A tyrosine projecting from a loop was the most distinctive residue of this site, on the ATPase component (LIV-I protein F) of a bacterial high-affinity branched-chain amino acid ABC transporter. The binder was a 118-residue nanobody. All structures and binding effects described here were computed, not measured.

Target sequence: MLKLDNINLYYGVIHALKNISLEVEQGEIVTLIGANGAGKTSTLRAISGLEPIKSGNITFKGSPLNKVPSNKIVSLGLSHVPEGRRVFPELTVMENLELGAYLRKDKAGIKQDLEIVFSKFPRLKEREKQAAGTLSGGEQQMLAIGRALMNRPEMLLLDEPSMGLAPLVVKDIFDTIVEINKSGTTVLLVEQNANMALAIAHRAYVLETGKMVTSGNAQDLLNDAAIKNAYLGE

Starting nanobody: QVQLVESGGGLVQAGGSLRLSCVVSGSTIDDSIMGWYRQAPGKQRELVAAILGNGKTYYVDSVKGRFTISKDNAKKTVYLQMNSLKPEDTADYFCNLQLNPYLEDEVWGQGTQVTVSS

Predicted structure:
């Protein structure tokens, strides 16, 4: 479904991504873990057309993404929920969700998907008329994910969705990611909470200073003491 | 390169009206989310109104019934008709184009000042 083939990315003279290769198969949850500054967010931004790559290839469903601008990525079925993505705080929960369907004209389908999102996020249903800015950080994160679902993505990119959230909220977010994936959505998950991310993922890639240092079955990596000591204590 | 240029601001007495315009160059606006934001001195920039590609509009409560957002796709122009203006509407008004509403990939204009005197 998604394939990065030896991509290189620079910020000026800084070589931020160094020959990064990864694949995500349809129906997988794949996680990308590593310390801050390892290249996790840069990898997502390269996929989403926010940062041009210097060399290499990015393909989605067999089609190249290298020169696809970020405003066209959504129409290809790829939605990106960035770190710290703020909602439209002056608009209600319902209005924020409706904005996620901005490319769609099928009123009945949009209504149907709103009901699906509310079934996944009951706390948002309870607050549907509430201004998004008055939600807790966890509720705003749920809203950002729900809004991304309103365009029926084939693949969802998630950038540290659990950051700064209370443990029970983190569990809810991760449980919902699993449910979204079981419903047929392919997921690439960037997380600093590597234990939780590895617990739900099928496969994982480990980044260090812009390099891919290892990869494999997520459960195997979760149980690998060397990996836990080197990468999971961050 | 996408650019947004606002115009139509000025000084107006309370109860008056102004029409703001935002001309977009370097992109179409047919399938985009366009918005008007405002920032009063010492306050954070806040959404005022938004319009989707299909014409659906959204307003914050403080301007509902008084402000109307609209667009002309052929002229690549977004408008904000502001009626029944109040002193609390005094702010710099900014046009916004969301290139990807799930990301922080957006373009801002430089703003136009609206001052409403009592």
């Amino acid at each position: 479904m998604l394939k990065l083939d030896n991509i290189n990315l620079y910020y000026g003279v800084i070589h931020a991504l160094k020959n990064i290769s990864l694949e995500v198969e349809q129906g997988e949850i794949v996680t990308l873990i590593g310390a801050n500054g390892a290249g996790k967010t840069s990898t997502l931004r390269a996929i989403s057309g926010l940062e041009p790559i210097k060399s290499g290839n990015i393909t989605f469903k067999g089609s190249p993404l290298n020169k696809v601008p970020s405003n066209k990525i959504v129409s290809l079925g790829l939605s990106h929920v960035p770190e710290g993505r703020r909602v439209f705080p002056e608009l209600t929960v319902m209005e924020n969700l409706e904005l996620g369907a901005y490319l769609r004209k099928d009123k009945a389908g949009i209504k149907q998907d709103l009901e699906i999102v509310f079934s996944k996020f009951p706390r948002l249903k309870e607050r549907e008329k509430q201004a998004a800015g008055t939600l807790s950080g966890g509720e705003q994160q749920m809203l950002a994910i729900g809004r991304a679902l309103m365009n029926r993505p084939e693949m969802l990119l998630l950038d540290e969705p659990s950051m700064g959230l209370a443990p029970l909220v983190v569990k809810d977010i991760f449980d919902t990611i699993v449910e979204i994936n079981k419903s047929g959505t392919t997921v690439l998950l960037v997380e600093q909470n590597a234990n939780m991310a590895l617990a739900i993922a099928h496969r994982a890639y480990v980044l260090e200073t812009g390099k891919m240092v290892t990869s494999g079955n997520a459960q195997d990596l979760l149980n690998d003491a060397a990996i836990k000591n080197a990468y999971l204590g961050e | 390169q996408v650019q947004l240029v606002e115009s139509g601001g000025g000084l107006v007495q309370a109860g008056g009206s102004l029409r703001l315009s935002c001309v977009v160059s370097g992109s179409t606006i047919d399938d985009s989310i366009m918005g008007w934001y405002r920032q009063a001195p010492g306050k954070q920039r806040e959404l005022v109104a938004a319009i989707l590609g299909n014409g659906k509009t959204y307003y914050v409560d403080s301007v509902k019934g008084r402000f109307t957002i609209s667009k002309d796709n052929a002229k690549k122009t977004v408008y904000l008709q502001m009626n029944s203006l109040k002193p609390e509407d005094t702010a710099d008004y900014f046009c916004n184009l969301q290139l990807n509403p799930y990301l922080e990939d957006e373009v801002w204009g430089q703003g136009t000042q609206v001052t409403v005197s009592s």

Numbering runs sequentially along each chain rather than following an antibody scheme. The target's tyrosine, Tyr102, met all three binding loops (CDR1, CDR2 and CDR3). Each candidate altered the reference, the best binder so far, and its changes were kept only if it outranked that reference.

## Candidate 1: position 59

Tyrosine 59 to phenylalanine altered a CDR2 residue with no lasting target contact. The predicted result was no change from the reference. The new ring only grazed target Leu91, and the missing hydroxyl was probably too peripheral to matter.

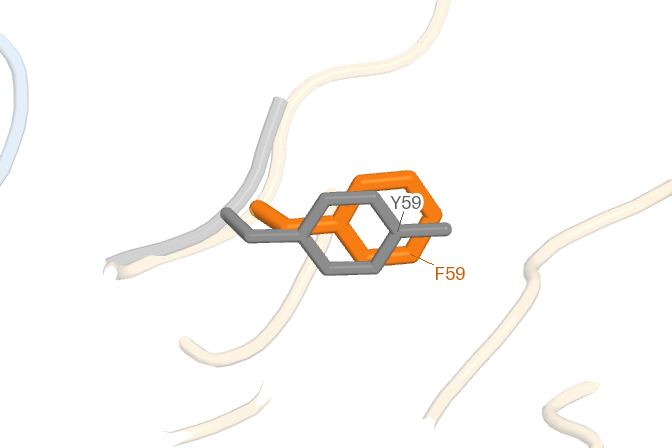
Tyrosine 59 to phenylalanine, with the old side chain gray and the new orange; target residues, otherwise blue, lie too far away to appear. Dashes in these pictures mark polar contacts in a single prediction; only those that persist from model to model count as bonds in the text.

## Candidate 2: position 58

Tyrosine 58 to phenylalanine altered a CDR2 ring that lay against target Leu91, Glu95, Glu98 and Leu99 and hydrogen-bonded to Glu98. In this variant, predicted binding was stronger, and it became the reference. The ring kept those neighbours without the hydrogen bond, while binder Ile33 reached target Leu99 and binder Lys56 settled against target Glu98. The hydroxyl may not have repaid the cost of shedding water in this partly greasy patch.

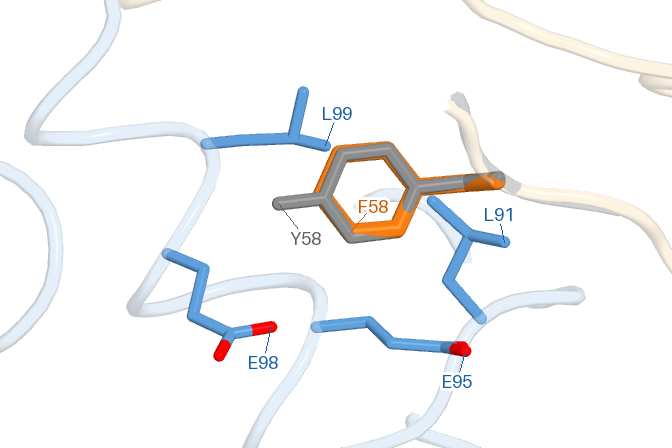
Tyrosine 58 to phenylalanine, beside target Leu91, Glu95, Glu98 and Leu99.

## Candidate 3: positions 53 and 103

Glycine 53 to phenylalanine accompanied leucine 103 to isoleucine. The CDR2 glycine had brushed target Tyr102; the CDR3 leucine had touched target Leu50, His80 and Pro82. Where both changes were made, predicted affinity fell sharply. Phe53 reached target Tyr102, Leu103 and Lys105, and Ile103 kept the leucine's partners. These contacts did not explain the loss, though replacing glycine can strain a turn.

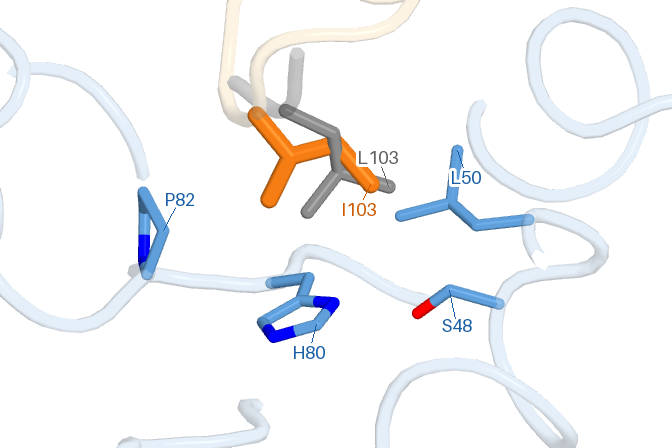
Leucine 103 to isoleucine, beside target Ser48, Leu50, His80 and Pro82.

## Candidate 4: positions 33 and 102

Isoleucine 33 to leucine came with tyrosine 102 to leucine. The CDR1 isoleucine had touched target Leu99 and Tyr102; the CDR3 tyrosine had sat among target Val74, Gly100, Tyr102, Arg147 and Ala148, hydrogen-bonding to the glycine's backbone. The prediction was a regression from the reference. Leu33 shifted to target Phe88 and Leu99, while Leu102 retained only target Arg147. An underfilled pocket was a plausible cause, although neither change was isolated.

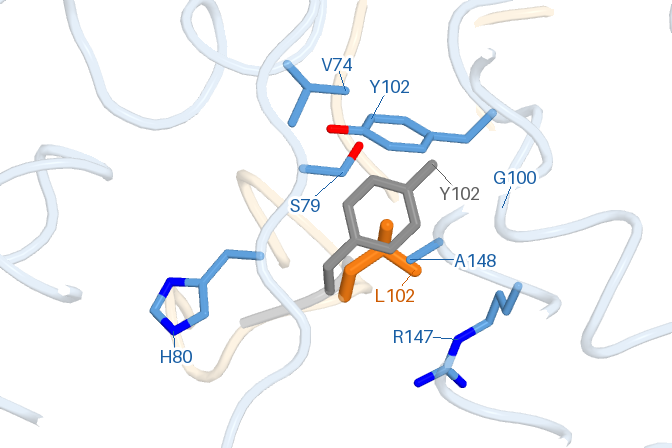
Tyrosine 102 to leucine, among target Val74, Gly100, Tyr102, Arg147 and Ala148.

## Candidate 5: positions 99 and 101

Leucine 99 to glutamine and proline 101 to isoleucine replaced CDR3 residues that touched target Asn71 and Tyr102, respectively. In this variant, modelled binding was about as strong as in the reference. Gln99 added a backbone hydrogen bond with target Tyr102, and Ile101 extended to target Phe88, Leu99 and Arg147. Packing lost at binder Ile33, Asn100 and Tyr102 may have offset these gains.

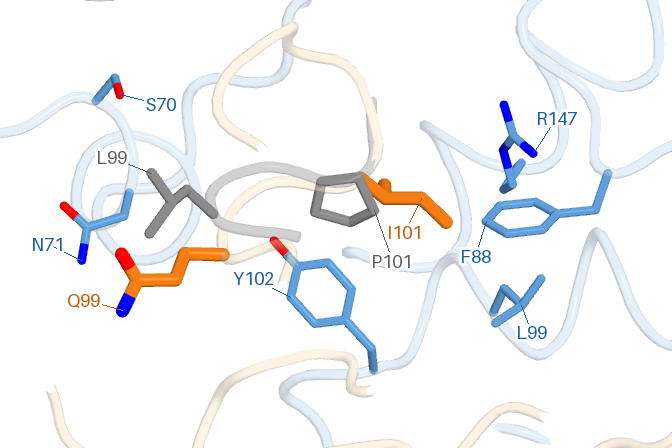
Leucine 99 to glutamine and proline 101 to isoleucine, near target Asn71, Phe88, Leu99, Tyr102 and Arg147.

## Candidate 6: positions 101 and 102

Proline 101 to leucine and tyrosine 102 to phenylalanine altered the residue resting on target Tyr102 and its neighbour in the pocket by target Val74. With both made, predicted affinity climbed, giving a new reference. Leu101 added target Phe88, Leu99 and Arg147. Phe102 gave up the hydrogen bond to target Gly100 but kept the pocket and reached target Asn151. Broader nonpolar burial probably helped, with the credit belonging to the pair.

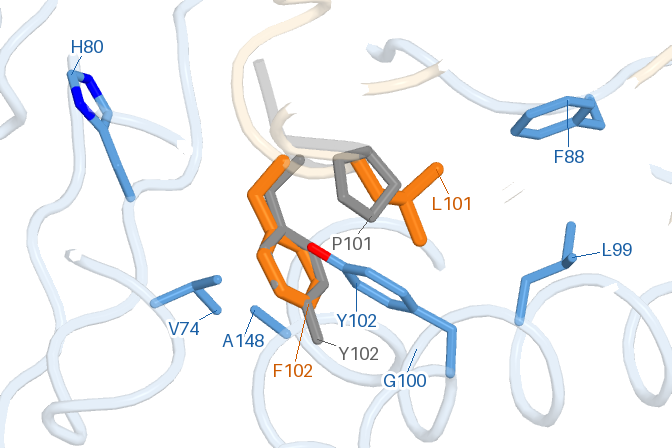
Proline 101 to leucine and tyrosine 102 to phenylalanine, among target Val74, Phe88, Leu99, Tyr102 and Ala148.

## Candidate 7: position 103

Leucine 103 to isoleucine returned alone, at a residue now touching target Ser48, Leu50 and His80. The computed outcome was essentially no change from the reference. Ile103 kept the latter two partners, suggesting that this patch tolerated either branching and that Phe53 had been the liability in candidate 3.

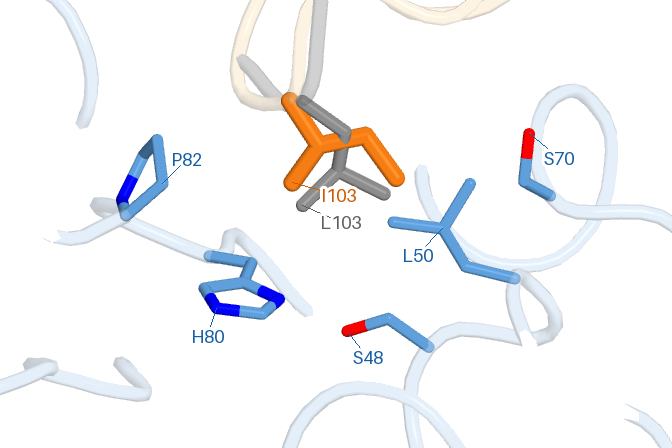
Leucine 103 to isoleucine, near target Ser48, Leu50, Ser70, His80 and Pro82.

## Candidate 8: positions 33 and 101

Isoleucine 33 to valine joined leucine 101 to phenylalanine. Both old residues had touched target Tyr102, the leucine also meeting target Phe88, Leu99 and Arg147. In this variant, predicted binding was weaker than in the reference. The partners stayed the same, leaving the decline unexplained; a shorter chain or a rigid ring may have fitted less snugly.

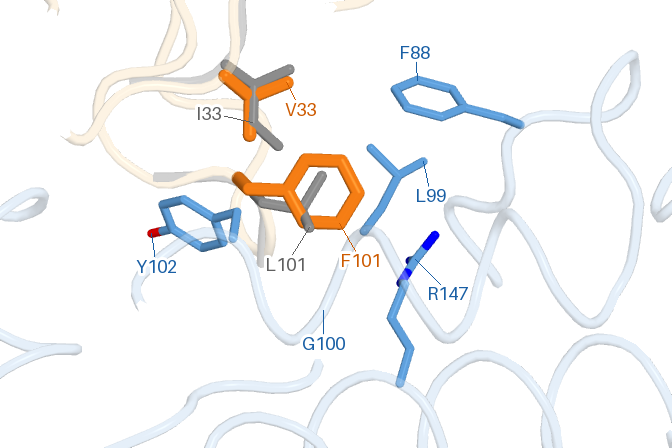
Isoleucine 33 to valine and leucine 101 to phenylalanine, beside target Phe88, Leu99, Tyr102 and Arg147.

## Candidate 9: position 99

Leucine 99 to arginine replaced a residue that skimmed target Asn71 and Tyr102. Where this change was made, expected affinity was preserved. Arg99 leaned on target Asn71, and binder Asp31 and Asn54 gained polar contacts without evident benefit. The position was probably exposed enough to accommodate a charge.

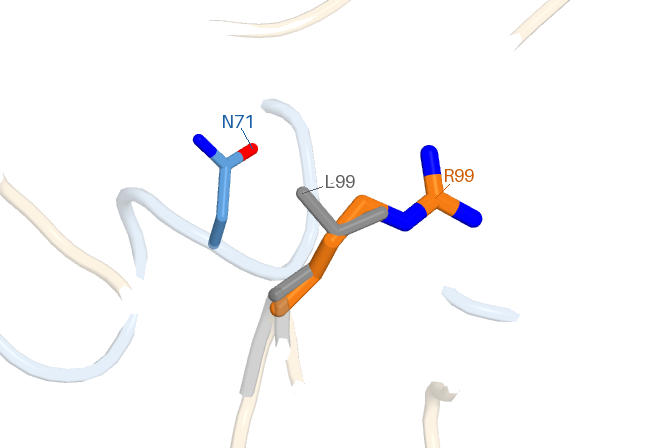
Leucine 99 to arginine, beside target Asn71.

## Candidate 10: positions 52 and 59

Leucine 52 to phenylalanine was paired with tyrosine 59 to phenylalanine in CDR2. The leucine had rested on target Leu99 and Tyr102; the tyrosine had grazed target Leu91. The prediction was a large regression from the reference. Phe52 kept the leucine's partners and Phe59 made no lasting contact, but binder Phe58 lost target Glu98 and Leu99. Since the change at 59 had earlier been neutral, crowding at 52 was the likelier cause.

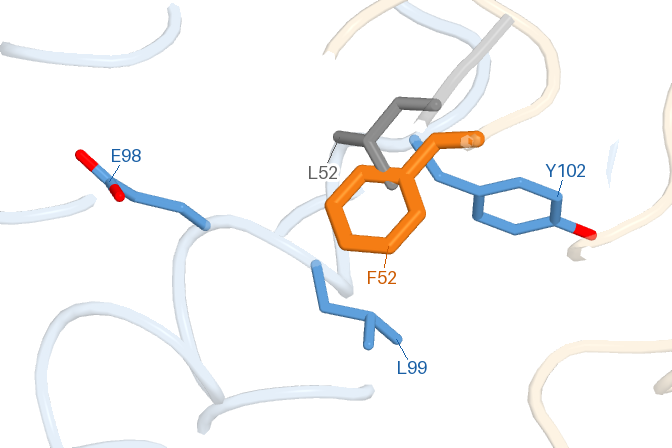
Leucine 52 to phenylalanine, beside target Glu98, Leu99 and Tyr102.

## Candidate 11: position 99

Leucine 99 to isoleucine revisited the light contact with target Asn71 and Tyr102. In this variant, computed binding roughly matched the reference. Ile99 lay against target Asn71, as glutamine and arginine had, consistent with a permissive rim position.

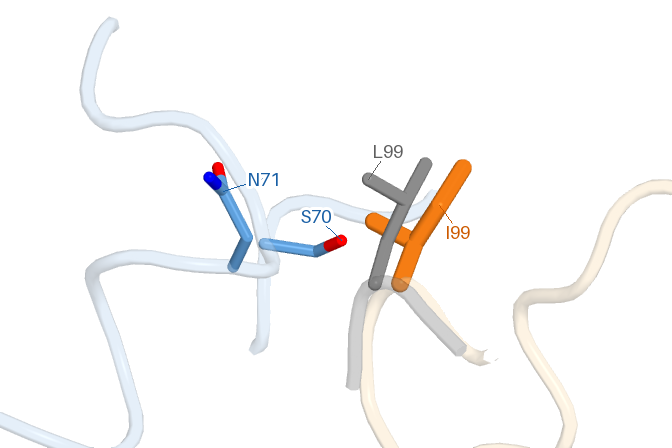
Leucine 99 to isoleucine, beside target Ser70 and Asn71.

## Candidate 12: positions 31 and 58

Aspartate 31 to tyrosine came with phenylalanine 58 to histidine. The CDR1 aspartate had brushed target Tyr102 and Leu103; the phenylalanine had covered target Leu91, Glu95, Glu98 and Leu99. With both made, modelled affinity dropped steeply. Tyr31 met target Asn71, Lys72 and Ser75, but His58 held no stable contact, and framework Leu47 lost its backbone hydrogen bond to target Glu90. The more polar ring may have released this flank, or Tyr31 may have tilted the binder.

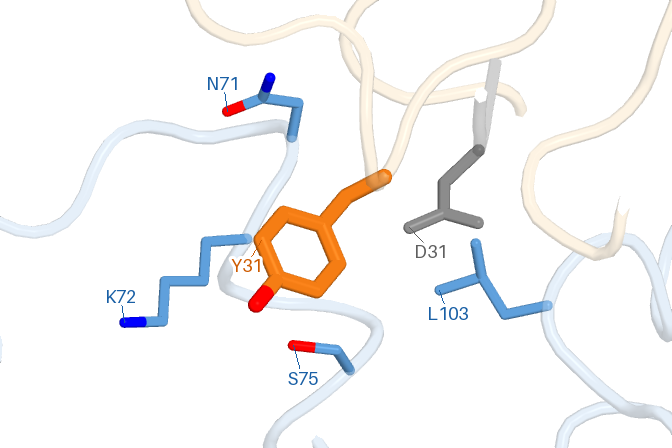
Aspartate 31 to tyrosine, near target Asn71, Lys72, Ser75 and Leu103.

## Candidate 13: positions 33 and 58

Isoleucine 33 to methionine and phenylalanine 58 to lysine altered a contact with target Tyr102 and the ring covering target Leu91 and Leu99. The computed outcome was a regression from the reference. Met33 moved to target Phe88 and Leu99, while binder Leu101 lost Phe88. Lys58 formed a salt bridge with target Glu98 but abandoned the ring's other partners. The charge pair apparently could not compensate for the disturbed packing.

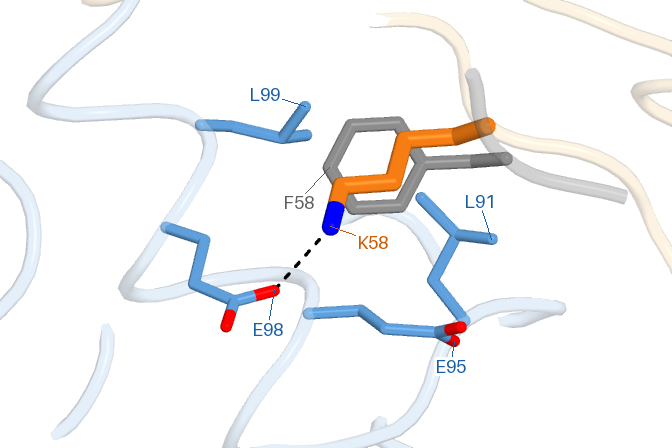
Phenylalanine 58 to lysine, beside target Leu91, Glu95, Glu98 and Leu99.

## Candidate 14: positions 100 and 103

Asparagine 100 to aspartate accompanied leucine 103 to proline. The asparagine had hydrogen-bonded to the backbone of target Ser70 and touched Val74; the leucine had met target Ser48, Leu50 and His80. In this variant, predicted binding was far weaker than in the reference. Asp100 disengaged, Pro103 touched target Arg86 instead, and binder Leu101 and Phe102 both lost contacts. Aspartate lacks the amide's hydrogen-bond donor and proline constrains the backbone, so either could have unseated CDR3.

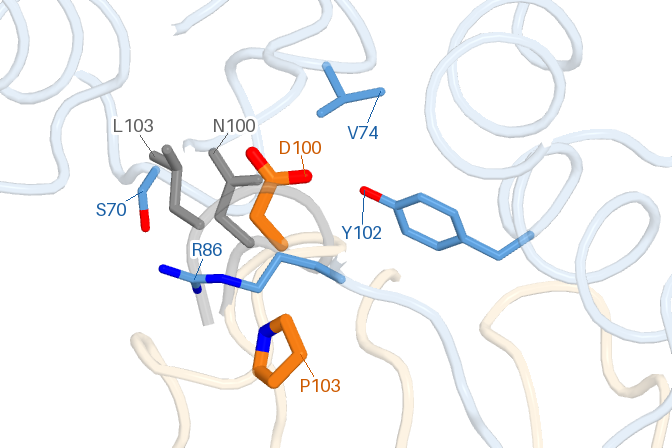
Asparagine 100 to aspartate and leucine 103 to proline, with the old binder overlaid on the new pose, near target Ser70, Val74, Arg86 and Tyr102.

## Candidate 15: positions 52 and 58

Leucine 52 to phenylalanine joined phenylalanine 58 to alanine. The leucine had touched target Leu99 and Tyr102, and the ring target Leu91, Glu95, Glu98 and Leu99. Where both changes were made, expected affinity plunged. Phe52 added target Glu98, but Ala58 kept only target Leu91 and Glu95. A ring at 52 seemingly could not replace one at 58.

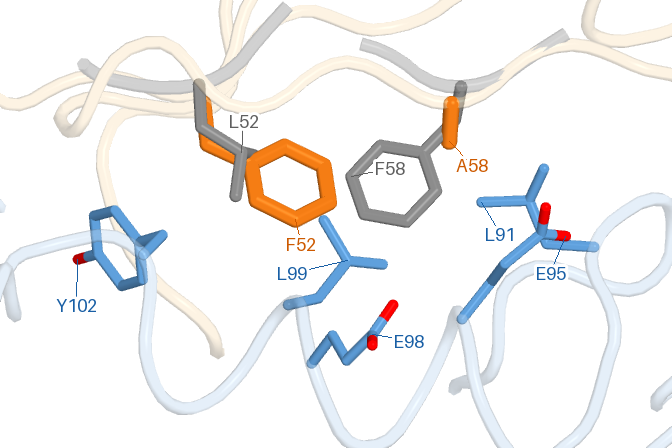
Leucine 52 to phenylalanine and phenylalanine 58 to alanine, beside target Leu91, Glu95, Glu98, Leu99 and Tyr102.

## Candidate 16: positions 54 and 104

Asparagine 54 to threonine came with glutamate 104 to glycine. The CDR2 asparagine had hydrogen-bonded to the backbone of target Arg104; the CDR3 glutamate had formed a salt bridge with target Arg86. The prediction was an improvement on the reference, and both changes were kept. Thr54 rested against target Lys105, Gly104 scarcely reached Arg86, and binder Phe102 gained target His80. The lost polar links may have been worth little, and glycine may have let CDR3 settle, but neither change was tested alone.

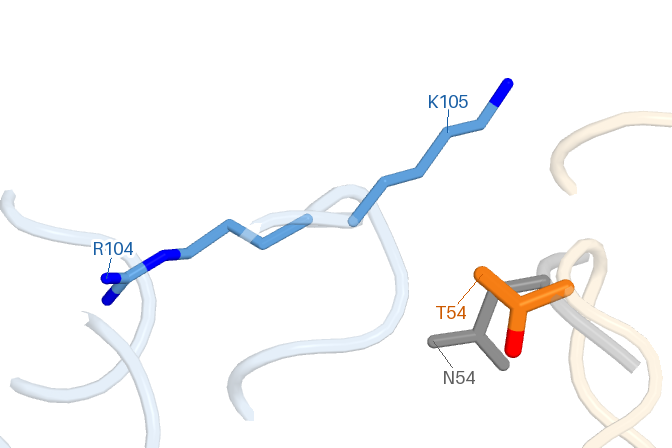
Asparagine 54 to threonine, beside target Arg104 and Lys105.

## The resulting binder

Candidate 16 was the best overall, with a confidently modelled interface and predicted binding far better than at the start. It carried tyrosine 58 to phenylalanine, proline 101 to leucine, tyrosine 102 to phenylalanine, asparagine 54 to threonine and glutamate 104 to glycine.

Final nanobody: QVQLVESGGGLVQAGGSLRLSCVVSGSTIDDSIMGWYRQAPGKQRELVAAILGTGKTFYVDSVKGRFTISKDNAKKTVYLQMNSLKPEDTADYFCNLQLNLFLGDEVWGQGTQVTVSS

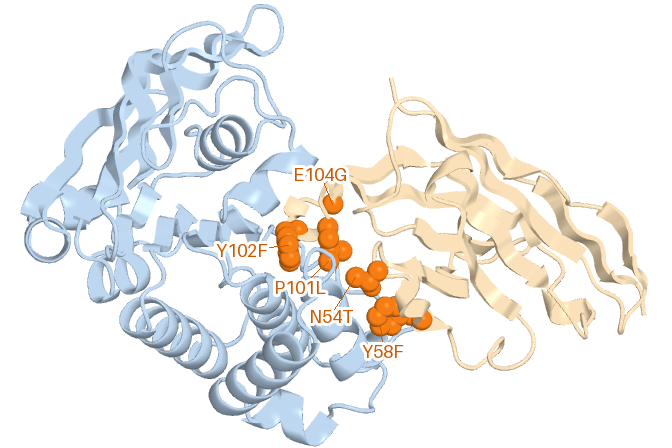
The final complex, with the target pale blue, the binder pale orange and side chains that differ from the start as orange spheres.

The predictions favoured well-fitted nonpolar side chains around target Tyr102. Binder position 58 did best with phenylalanine, over target Leu91 and Leu99. In CDR3, the favoured set was Leu101 against target Phe88, Phe102 in the pocket by target Val74 and Ala148, and leucine or isoleucine at 103 against target Leu50. Polar links framed this core, from binder Leu47 to target Glu90, binder Lys56 to target Glu98, and binder Asn100 and Asp105 to target Ser70. On the binder, Thr54 and Gly104 were favoured together, while position 99 tolerated variety.

The predictions argued against bulky rings at binder positions 52 and 53, histidine, lysine or alanine at 58, phenylalanine at 101, leucine at 102, aspartate at 100 with proline at 103, and replacing Ile33, although each warning came from paired changes. Overall, they favoured preserving the nonpolar core over trading it for extra hydrogen bonds or salt bridges.